Q: An arginine with an accessible backbone sits amid a loop of the target, a BspA family leucine-rich repeat surface protein from Coriobacteriia.

The target sequence: MPAIGLPSAIRTACMFRGCRSLTSLDMAGYDLHSAVDLHHMFSECWKLEQVGASTWNIPRASDVNKMFFDCQNLHEDLRHWQLTHLILADGFSLNSPGILVPDGIDNASIRRDR

The starting 69-residue minibinder: MKHVDINSIHFQNFKLLINSMSGKPVPEKIIKDFADKLVNKYGSLDEVFEKLSGDEIGERFEEARKAQQ

Modelled complex:
Amino acid sequence: MPAIGLPSAIRTACMFRGCRSLTSLDMAGYDLHSAVDLHHMFSECWKLEQVGASTWNIPRASDVNKMFFDCQNLHEDLRHWQLTHLILADGFSLNSPGILVPDGIDNASIRRDR
Amino acid sequence: MKHVDINSIHFQNFKLLINSMSGKPVPEKIIKDFADKLVNKYGSLDEVFEKLSGDEIGERFEEARKAQQ
């Protein structure tokens, strides 16, 4: 399968953290199959409306702490993500009402990310 | 003096960030020159992502571009 995106990246943590004015980012269809550490990747992307994350291939994702924290305008249906190596997911989508959370992320952690 | 390998995965990540914030393609040479300066200050692109927010990286990029005018 041809690789689009960042197929060799092991770490994408903080990559777009604090891009508060960014409104659109096209990463649809990205293959992130090597990514393990994605914590805060889109943290505080206040105006981001879409990134295409529903289409990603991220089978090794382990640390997704605050990956979509405070993405107030982002709309992504992530319920089909299969996060079989998940270790850390605190605050994954806190303050991000448009994110539909995948299996394996506890709604209680969303309510109590402190 | 450190020089970023433009074929590295770390540079590919950095290039995606710069182009996304700029809203238009930035010449790769300009991105590489900027990345070299940051790596020489912070040690690596991973450290840059950890220590600077995207807005801070964008502000420094604009400052660097103005210095070349």
């Amino acid at each position: 399968m041809p690789a689009i995106g960042l197929p060799s990246a092991i770490r994408t943590a903080c990559m777009f953290r604090g891009c508060r004015s960014l409104t659109s980012l096209d990463m649809a269809g990205y293959d992130l199959h090597s990514a393990v550490d994605l914590h805060h990747m889109f943290s505080e992307c206040w105006k981001l409306e879409q990134v295409g994350a529903s289409t990603w291939n991220i089978p090794r994702a382990s640390d997704v702490n605050k990956m979509f924290f405070d993405c107030q305008n982002l709309h992504e249906d992530l319920r089909h993500w299969q996060l079989t190596h998940l270790i850390l997911a605190d605050g994954f989508s806190l303050n991000s009402p448009g994110i539909l959370v995948p299996d394996g992320i506890d709604n209680a952690s969303i309510r109590r990310d402190r | 003096m450190k020089h970023v390998d433009i074929n590295s995965i770390h540079f590919q990540n950095f290039k995606l960030l710069i182009n996304s914030m700029s809203g238009k393609p930035v010449p790769e040479k300009i991105i590489k020159d900027f990345a070299d300066k940051l790596v020489n200050k912070y040690g690596s692109l991973d450290e840059v992502f950890e220590k600077l927010s995207g807005d801070e990286i964008g502000e420094r990029f604009e400052e660097a571009r103005k210095a070349q005018q």

How do they meet?

A: That arginine, target Arg17, hydrogen-bonds with the backbone of binder Phe49, Glu50 and Gly54. Binder Asp46 and Glu50 form salt bridges with target Arg11, and binder Asp55 with target Arg20. The binder's first helix covers hydrophobic target residues, including Met15 and Phe16. All structures and outcomes here are computed predictions, not measurements.

Q: With the start as the incumbent, the best design so far, would asparagine 13 to leucine plus leucine 16 to tyrosine make the binder better?

A: Probably not; it looks unchanged, and the incumbent stays. Leu13 keeps the contacts with target Leu6 and Met15. Tyr16 trades target Met15 and Tyr30 for Leu25 and a hydrogen bond to the Asp26 backbone, perhaps an even exchange.

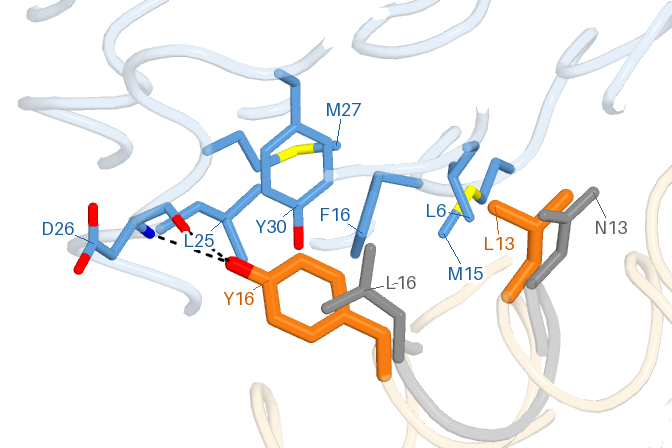
Leucine 16 to tyrosine and asparagine 13 to leucine, old side chains gray and new orange, with target Met15, Phe16 and Asp26 in blue. The close-ups each come from a single predicted structure, whose polar contacts are dashed; the text counts only contacts that most of the models share.

Q: Should I expect aspartate 46 to glutamate, phenylalanine 49 to tryptophan and serine 53 to leucine to boost binding?

A: No, expect a steep decline. This mutant cannot be placed reliably. Tryptophan may be too large where Phe49, in the binder's third helix, meets target Met15, but no mutation is isolated.

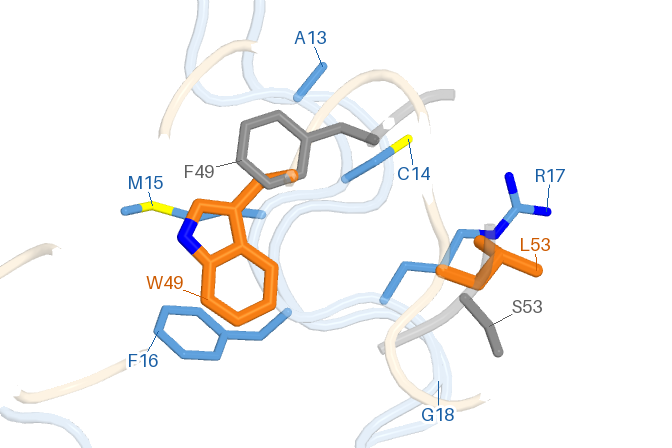
Phenylalanine 49 to tryptophan and serine 53 to leucine, with target Met15 and Arg17.

Q: Does binding get worse or better with leucine 16 to isoleucine and methionine 21 to aspartate?

A: Worse, most likely. Ile16 keeps target Phe16 but loses Met15, Met27 and Tyr30, while charged Asp21 leaves target Cys19. New contacts from binder His10 and Leu17 apparently cannot compensate.

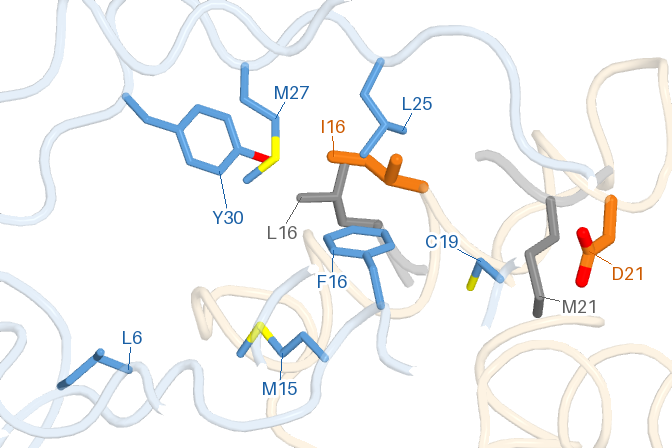
Leucine 16 to isoleucine and methionine 21 to aspartate, with target Phe16 and Cys19.

Q: Is the mutant with asparagine 13 to leucine and glycine 54 to glutamine stronger or weaker than the incumbent?

A: Much weaker, by prediction. The binder shifts, Gln54 lies against target Cys19, and backbone bonds to target Arg17 and Gly18 disappear. Since Leu13 also occurs in a neutral mutant, suspicion falls on adding a side chain at 54.

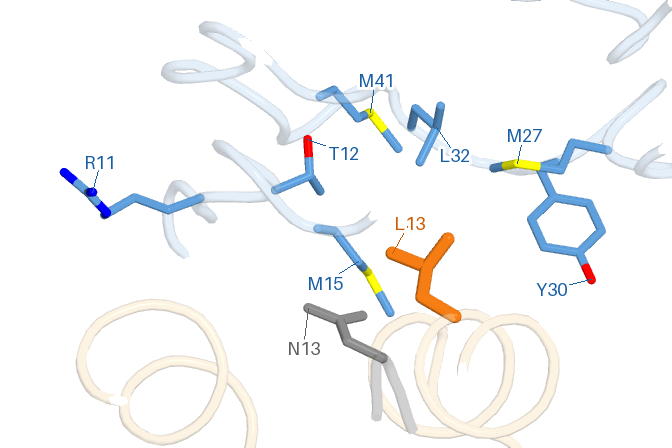
Asparagine 13 to leucine, with target Met15, Met27 and Tyr30.

Q: Before I order phenylalanine 49 to isoleucine, leucine 52 to phenylalanine and aspartate 55 to phenylalanine, do they hurt binding?

A: Yes, predicted binding suffers badly, and no dependable complex emerges. Phe55, in the fourth helix, cannot replace aspartate's salt bridge to target Arg20, which may contribute.

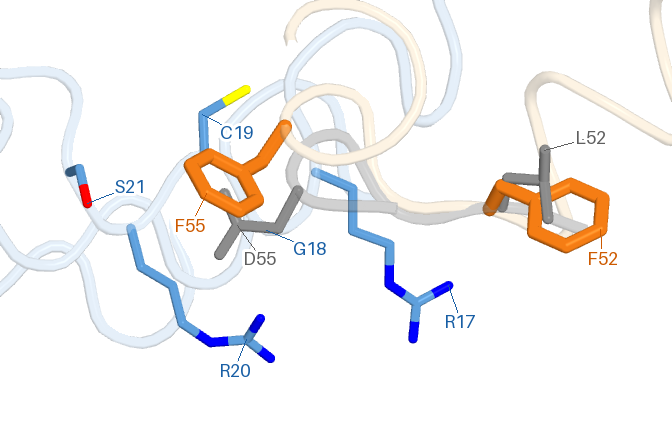
Aspartate 55 and leucine 52 to phenylalanine, with target Arg17 and Arg20.

Q: Is binding lower or higher after serine 20 to isoleucine, glycine 54 to leucine and aspartate 55 to glutamate?

A: Far lower, as modelled, with the placement uncertain. Larger side chains at 54 and 55 could disturb the close backbone pairing with target Arg17 and Gly18.

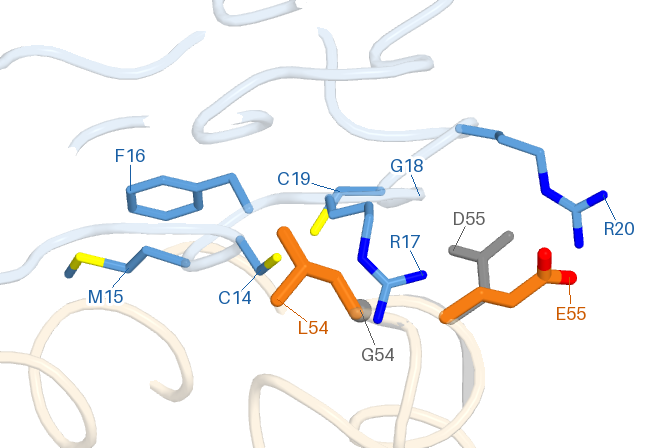
Glycine 54 to leucine and aspartate 55 to glutamate, overlaid on the incumbent's pose, with target Arg17 and Arg20.

Q: Would leucine 17 to isoleucine, methionine 21 to arginine and phenylalanine 49 to isoleucine improve the binder?

A: Probably not; it looks far worse. The original residues rest on target Phe16, Cys19 and Met15 respectively. The isoleucines only graze the target and Arg21 finds no stable partner, suggesting that lost hydrophobic packing is the cost.

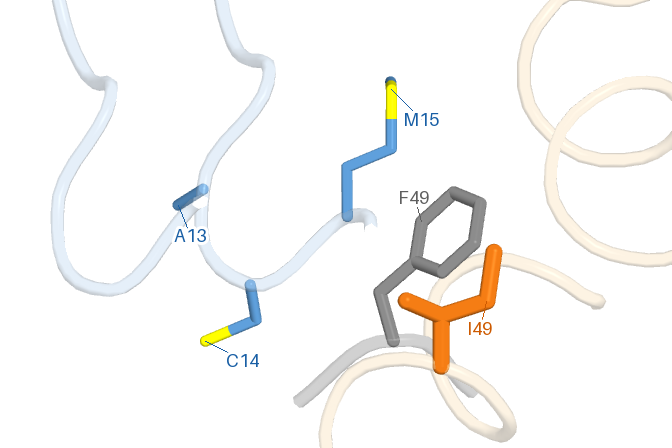
Phenylalanine 49 to isoleucine, with target Cys14 and Met15.

Q: Should I expect a boost from glutamine 12 to asparagine, aspartate 46 to asparagine and aspartate 55 to serine?

A: No, expect a large drop. There is no trustworthy structure to inspect, but neutral residues at 46 and 55 cannot keep their salt bridges to target Arg11 and Arg20.

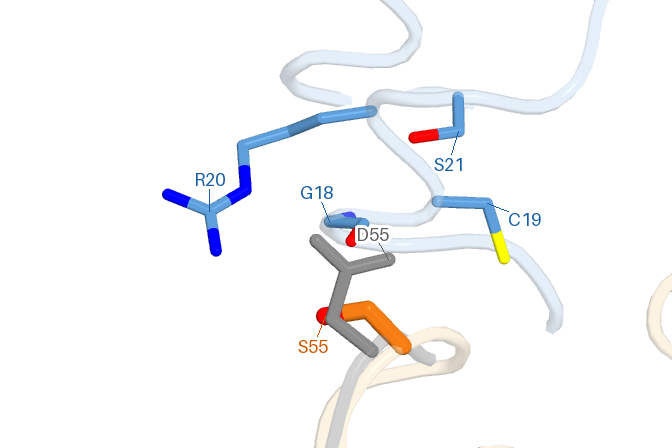
Aspartate 55 to serine, overlaid on the incumbent's pose, with target Arg20.

Q: Does binding get worse or better with glutamate 50 to lysine and aspartate 55 to glutamate?

A: Much worse, most likely. Lys50 puts a like charge near target Arg11, ending that salt bridge. Glu55 still pairs with target Arg20 but loses the bonds to the Gly18 and Arg20 backbone, so length may matter alongside charge.

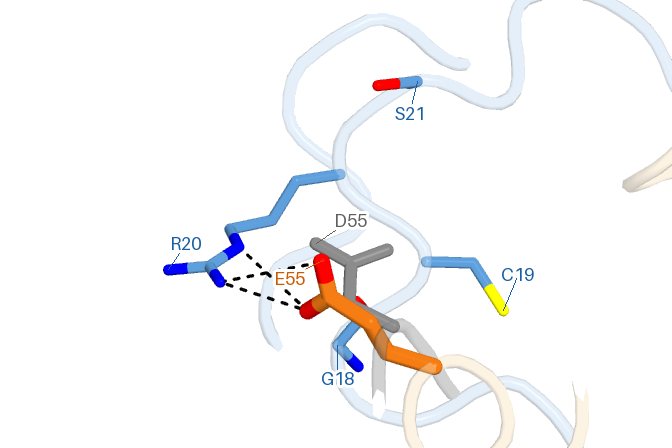
Aspartate 55 to glutamate, with target Gly18 and Arg20.

Q: Do glutamine 12 to isoleucine, phenylalanine 49 to aspartate and aspartate 55 to glutamine give a stronger binder or a weaker one?

A: A far weaker one is predicted, with no clear docking position. Asp49 plausibly suits hydrophobic target Met15 poorly, and Gln55 offers target Arg20 no charge.

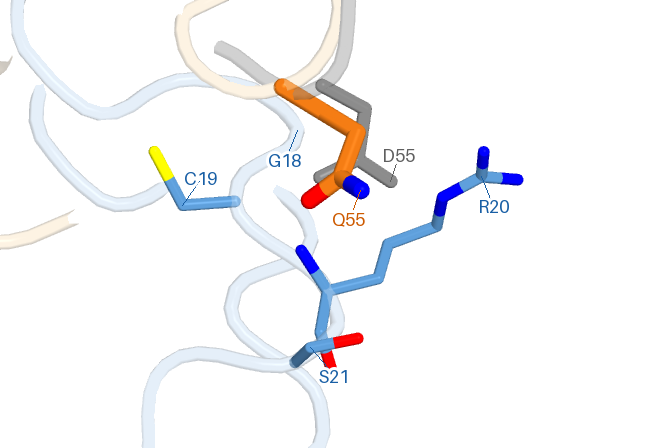
Aspartate 55 to glutamine, overlaid on the incumbent's pose, with target Arg20.

Q: Before I order serine 20 to tyrosine, leucine 52 to phenylalanine and aspartate 55 to isoleucine, is binding harmed?

A: Yes, expected binding falls sharply, and the geometry is unresolved. Two lightly contacting residues become bulky rings, and target Arg20 again loses its acidic partner; either could matter.

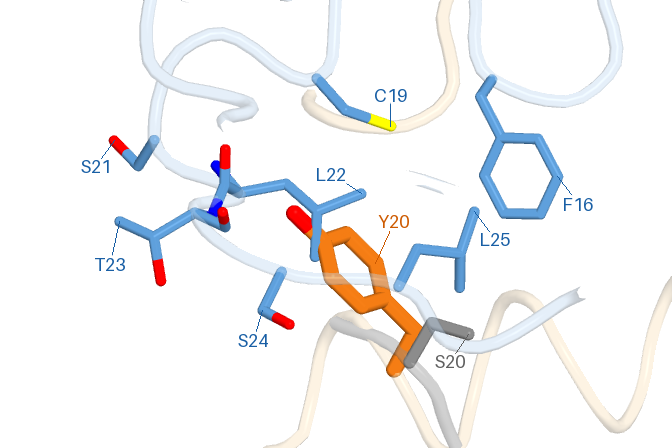
Serine 20 to tyrosine, overlaid on the incumbent's pose, with target Phe16, Leu22 and Leu25.

Q: Is binding lower or higher after aspartate 46 to tyrosine and aspartate 55 to alanine?

A: Much lower, by prediction, without a credible bound arrangement. Removing the same two acids again suggests that at least one of their salt bridges matters.

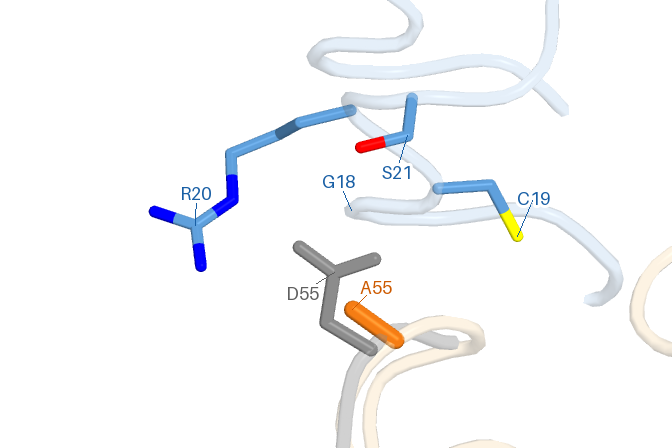
Aspartate 55 to alanine, overlaid on the incumbent's pose, with target Arg20.

Q: Would methionine 21 to leucine and lysine 29 to glutamate make the binder better?

A: Probably, yes, and this mutant becomes the incumbent. Leu21 sits against target Cys19 as methionine does, while Glu29, in the second helix, has no lasting target contact. Binder Glu50 even loses its salt bridge to target Arg11. The contacts do not explain the gain.

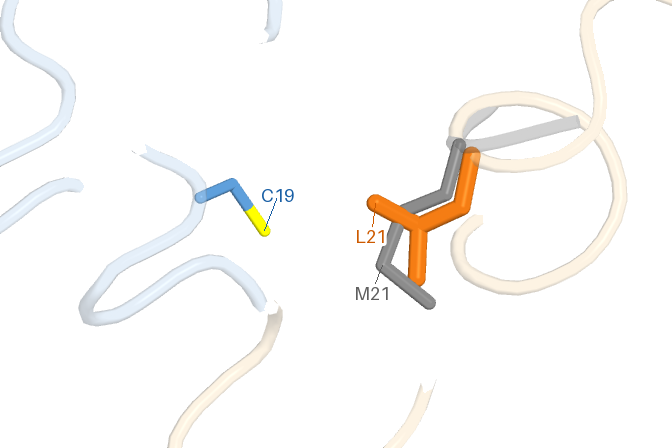
Methionine 21 to leucine, with target Cys19.

Q: Should I expect glutamate 50 to isoleucine, serine 53 to arginine and glycine 54 to histidine to boost binding?

A: No, expect a severe decline. The placement is doubtful, but Arg53 could repel target Arg17, and histidine could crowd the backbone pairing that glycine allows.

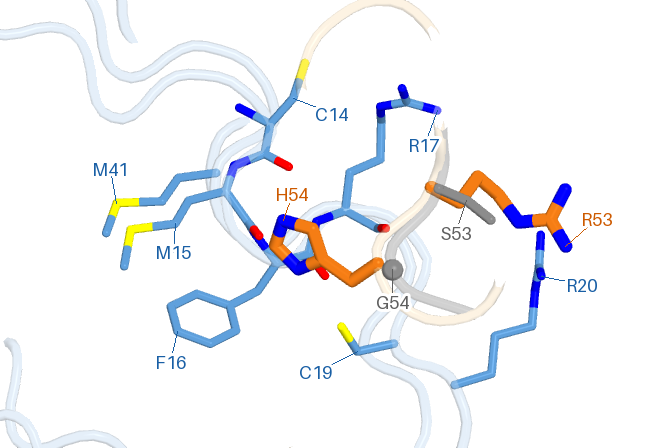
Glycine 54 to histidine and serine 53 to arginine, overlaid on the incumbent's pose, with target Arg17.

Q: Does binding get worse or better with leucine 16 to isoleucine, leucine 17 to arginine and aspartate 46 to glycine?

A: Far worse, most likely, with no convincing complex. Both leucines touching target Phe16 change and the salt bridge to target Arg11 goes, so the damage may be shared.

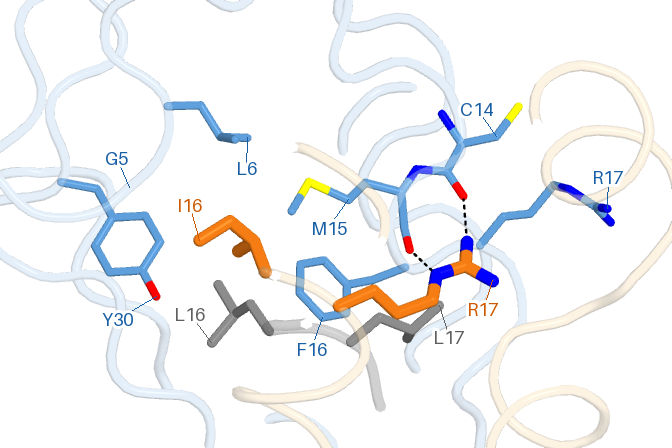
Leucine 16 to isoleucine and leucine 17 to arginine, with target Met15 and Phe16.

Q: Is the mutant with serine 20 to glutamate, aspartate 46 to glutamate and aspartate 55 to arginine stronger or weaker?

A: Much weaker, as computed, and it docks differently. Binder Glu20 bonds to the target backbone from Arg20 to Leu22, but Glu46 leaves target Arg11 for Leu6. Arg55 holds on to nothing, possibly repelled by target Arg20. New hydrogen bonds need not mean a better interface.

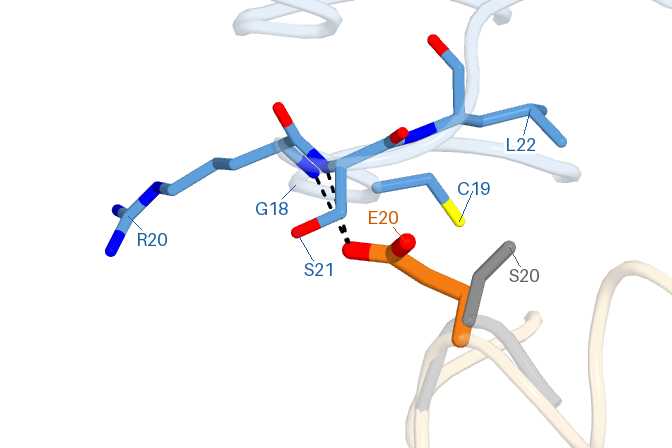
Serine 20 to glutamate, with the incumbent overlaid on the new pose and target Arg20, Ser21 and Leu22 shown.

Q: Before I order aspartate 5 to serine, asparagine 13 to methionine and glutamate 50 to serine, do they hurt binding?

A: No, they are predicted to help, and all three join the incumbent. Ser5, in a loop, makes no persistent target contact, and Ser50 keeps the backbone bond to target Arg17. Met13 may suit target Met15 better than polar asparagine does, though leucine there brings no evident gain in its mutants, and the credit cannot be divided.

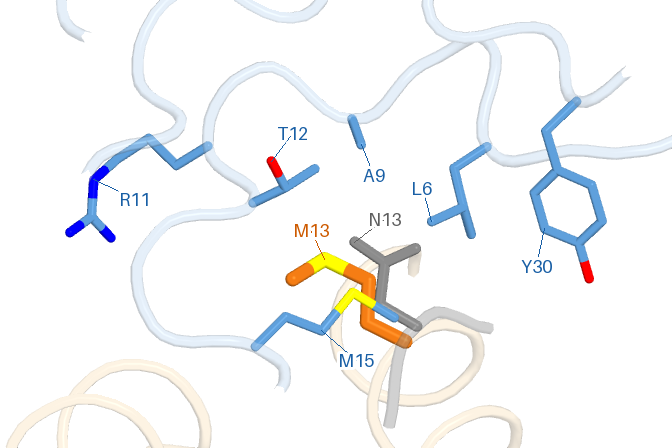
Asparagine 13 to methionine, with target Leu6, Met15 and Tyr30.

Q: Is binding lower or higher after serine 50 to tyrosine, serine 53 to aspartate and aspartate 55 to glycine?

A: Lower, by prediction. Tyr50 meets target Arg11, Asp53 meets target Arg17, and binder Gly54 and Gly55 pair with the backbone of target Cys14 and Arg17. That apparently fails to offset losing the salt bridge to target Arg20 and binder Phe49's bond to target Arg17.

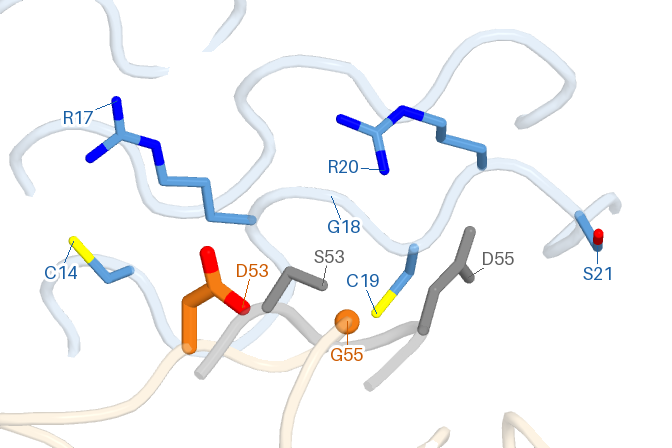
Aspartate 55 to glycine and serine 53 to aspartate, with target Arg17 and Arg20.

Q: Which design is best overall?

A: The one carrying aspartate 5 to serine, asparagine 13 to methionine, methionine 21 to leucine, lysine 29 to glutamate and glutamate 50 to serine. It is predicted to bind far better than the start, with a confidently modelled interface.

Its sequence: MKHVSINSIHFQMFKLLINSLSGKPVPEEIIKDFADKLVNKYGSLDEVFSKLSGDEIGERFEEARKAQQ

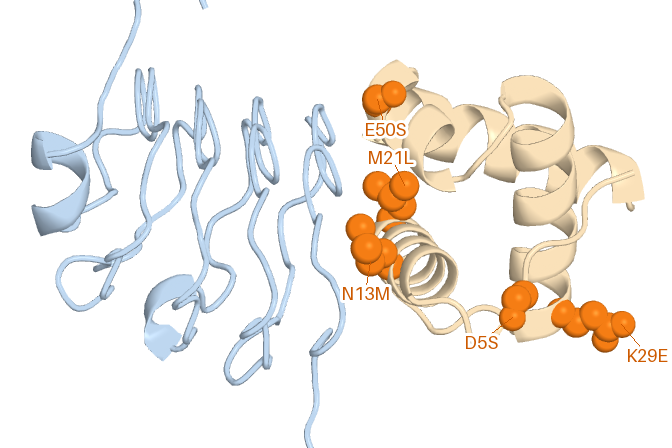
The whole final complex, target pale blue and binder pale orange, with side chains that differ from the start as orange spheres.

Q: What does this target want from a binder?

A: The predictions favor close backbone contact with its loop, flanked by acids. Binder residues 49, 50, 52 and 54 hold target Arg17 through their backbones, which may be why serine serves at 50. Binder Asp46 pairs with target Arg11, and Asp55 engages target Gly18, Cys19 and Arg20.

They also favor hydrophobic cover: binder Met13 and Phe49 on target Met15, Leu16 on target Phe16, Met27 and Tyr30, and Leu17 on target Phe16, with leucine at 21.

They disfavor charge at binder positions 17, 21 and 49, a side chain at 54, and replacing Phe49, Asp46 or Asp55, even with similar residues. Every mutant combines mutations, so each single-position preference remains an inference.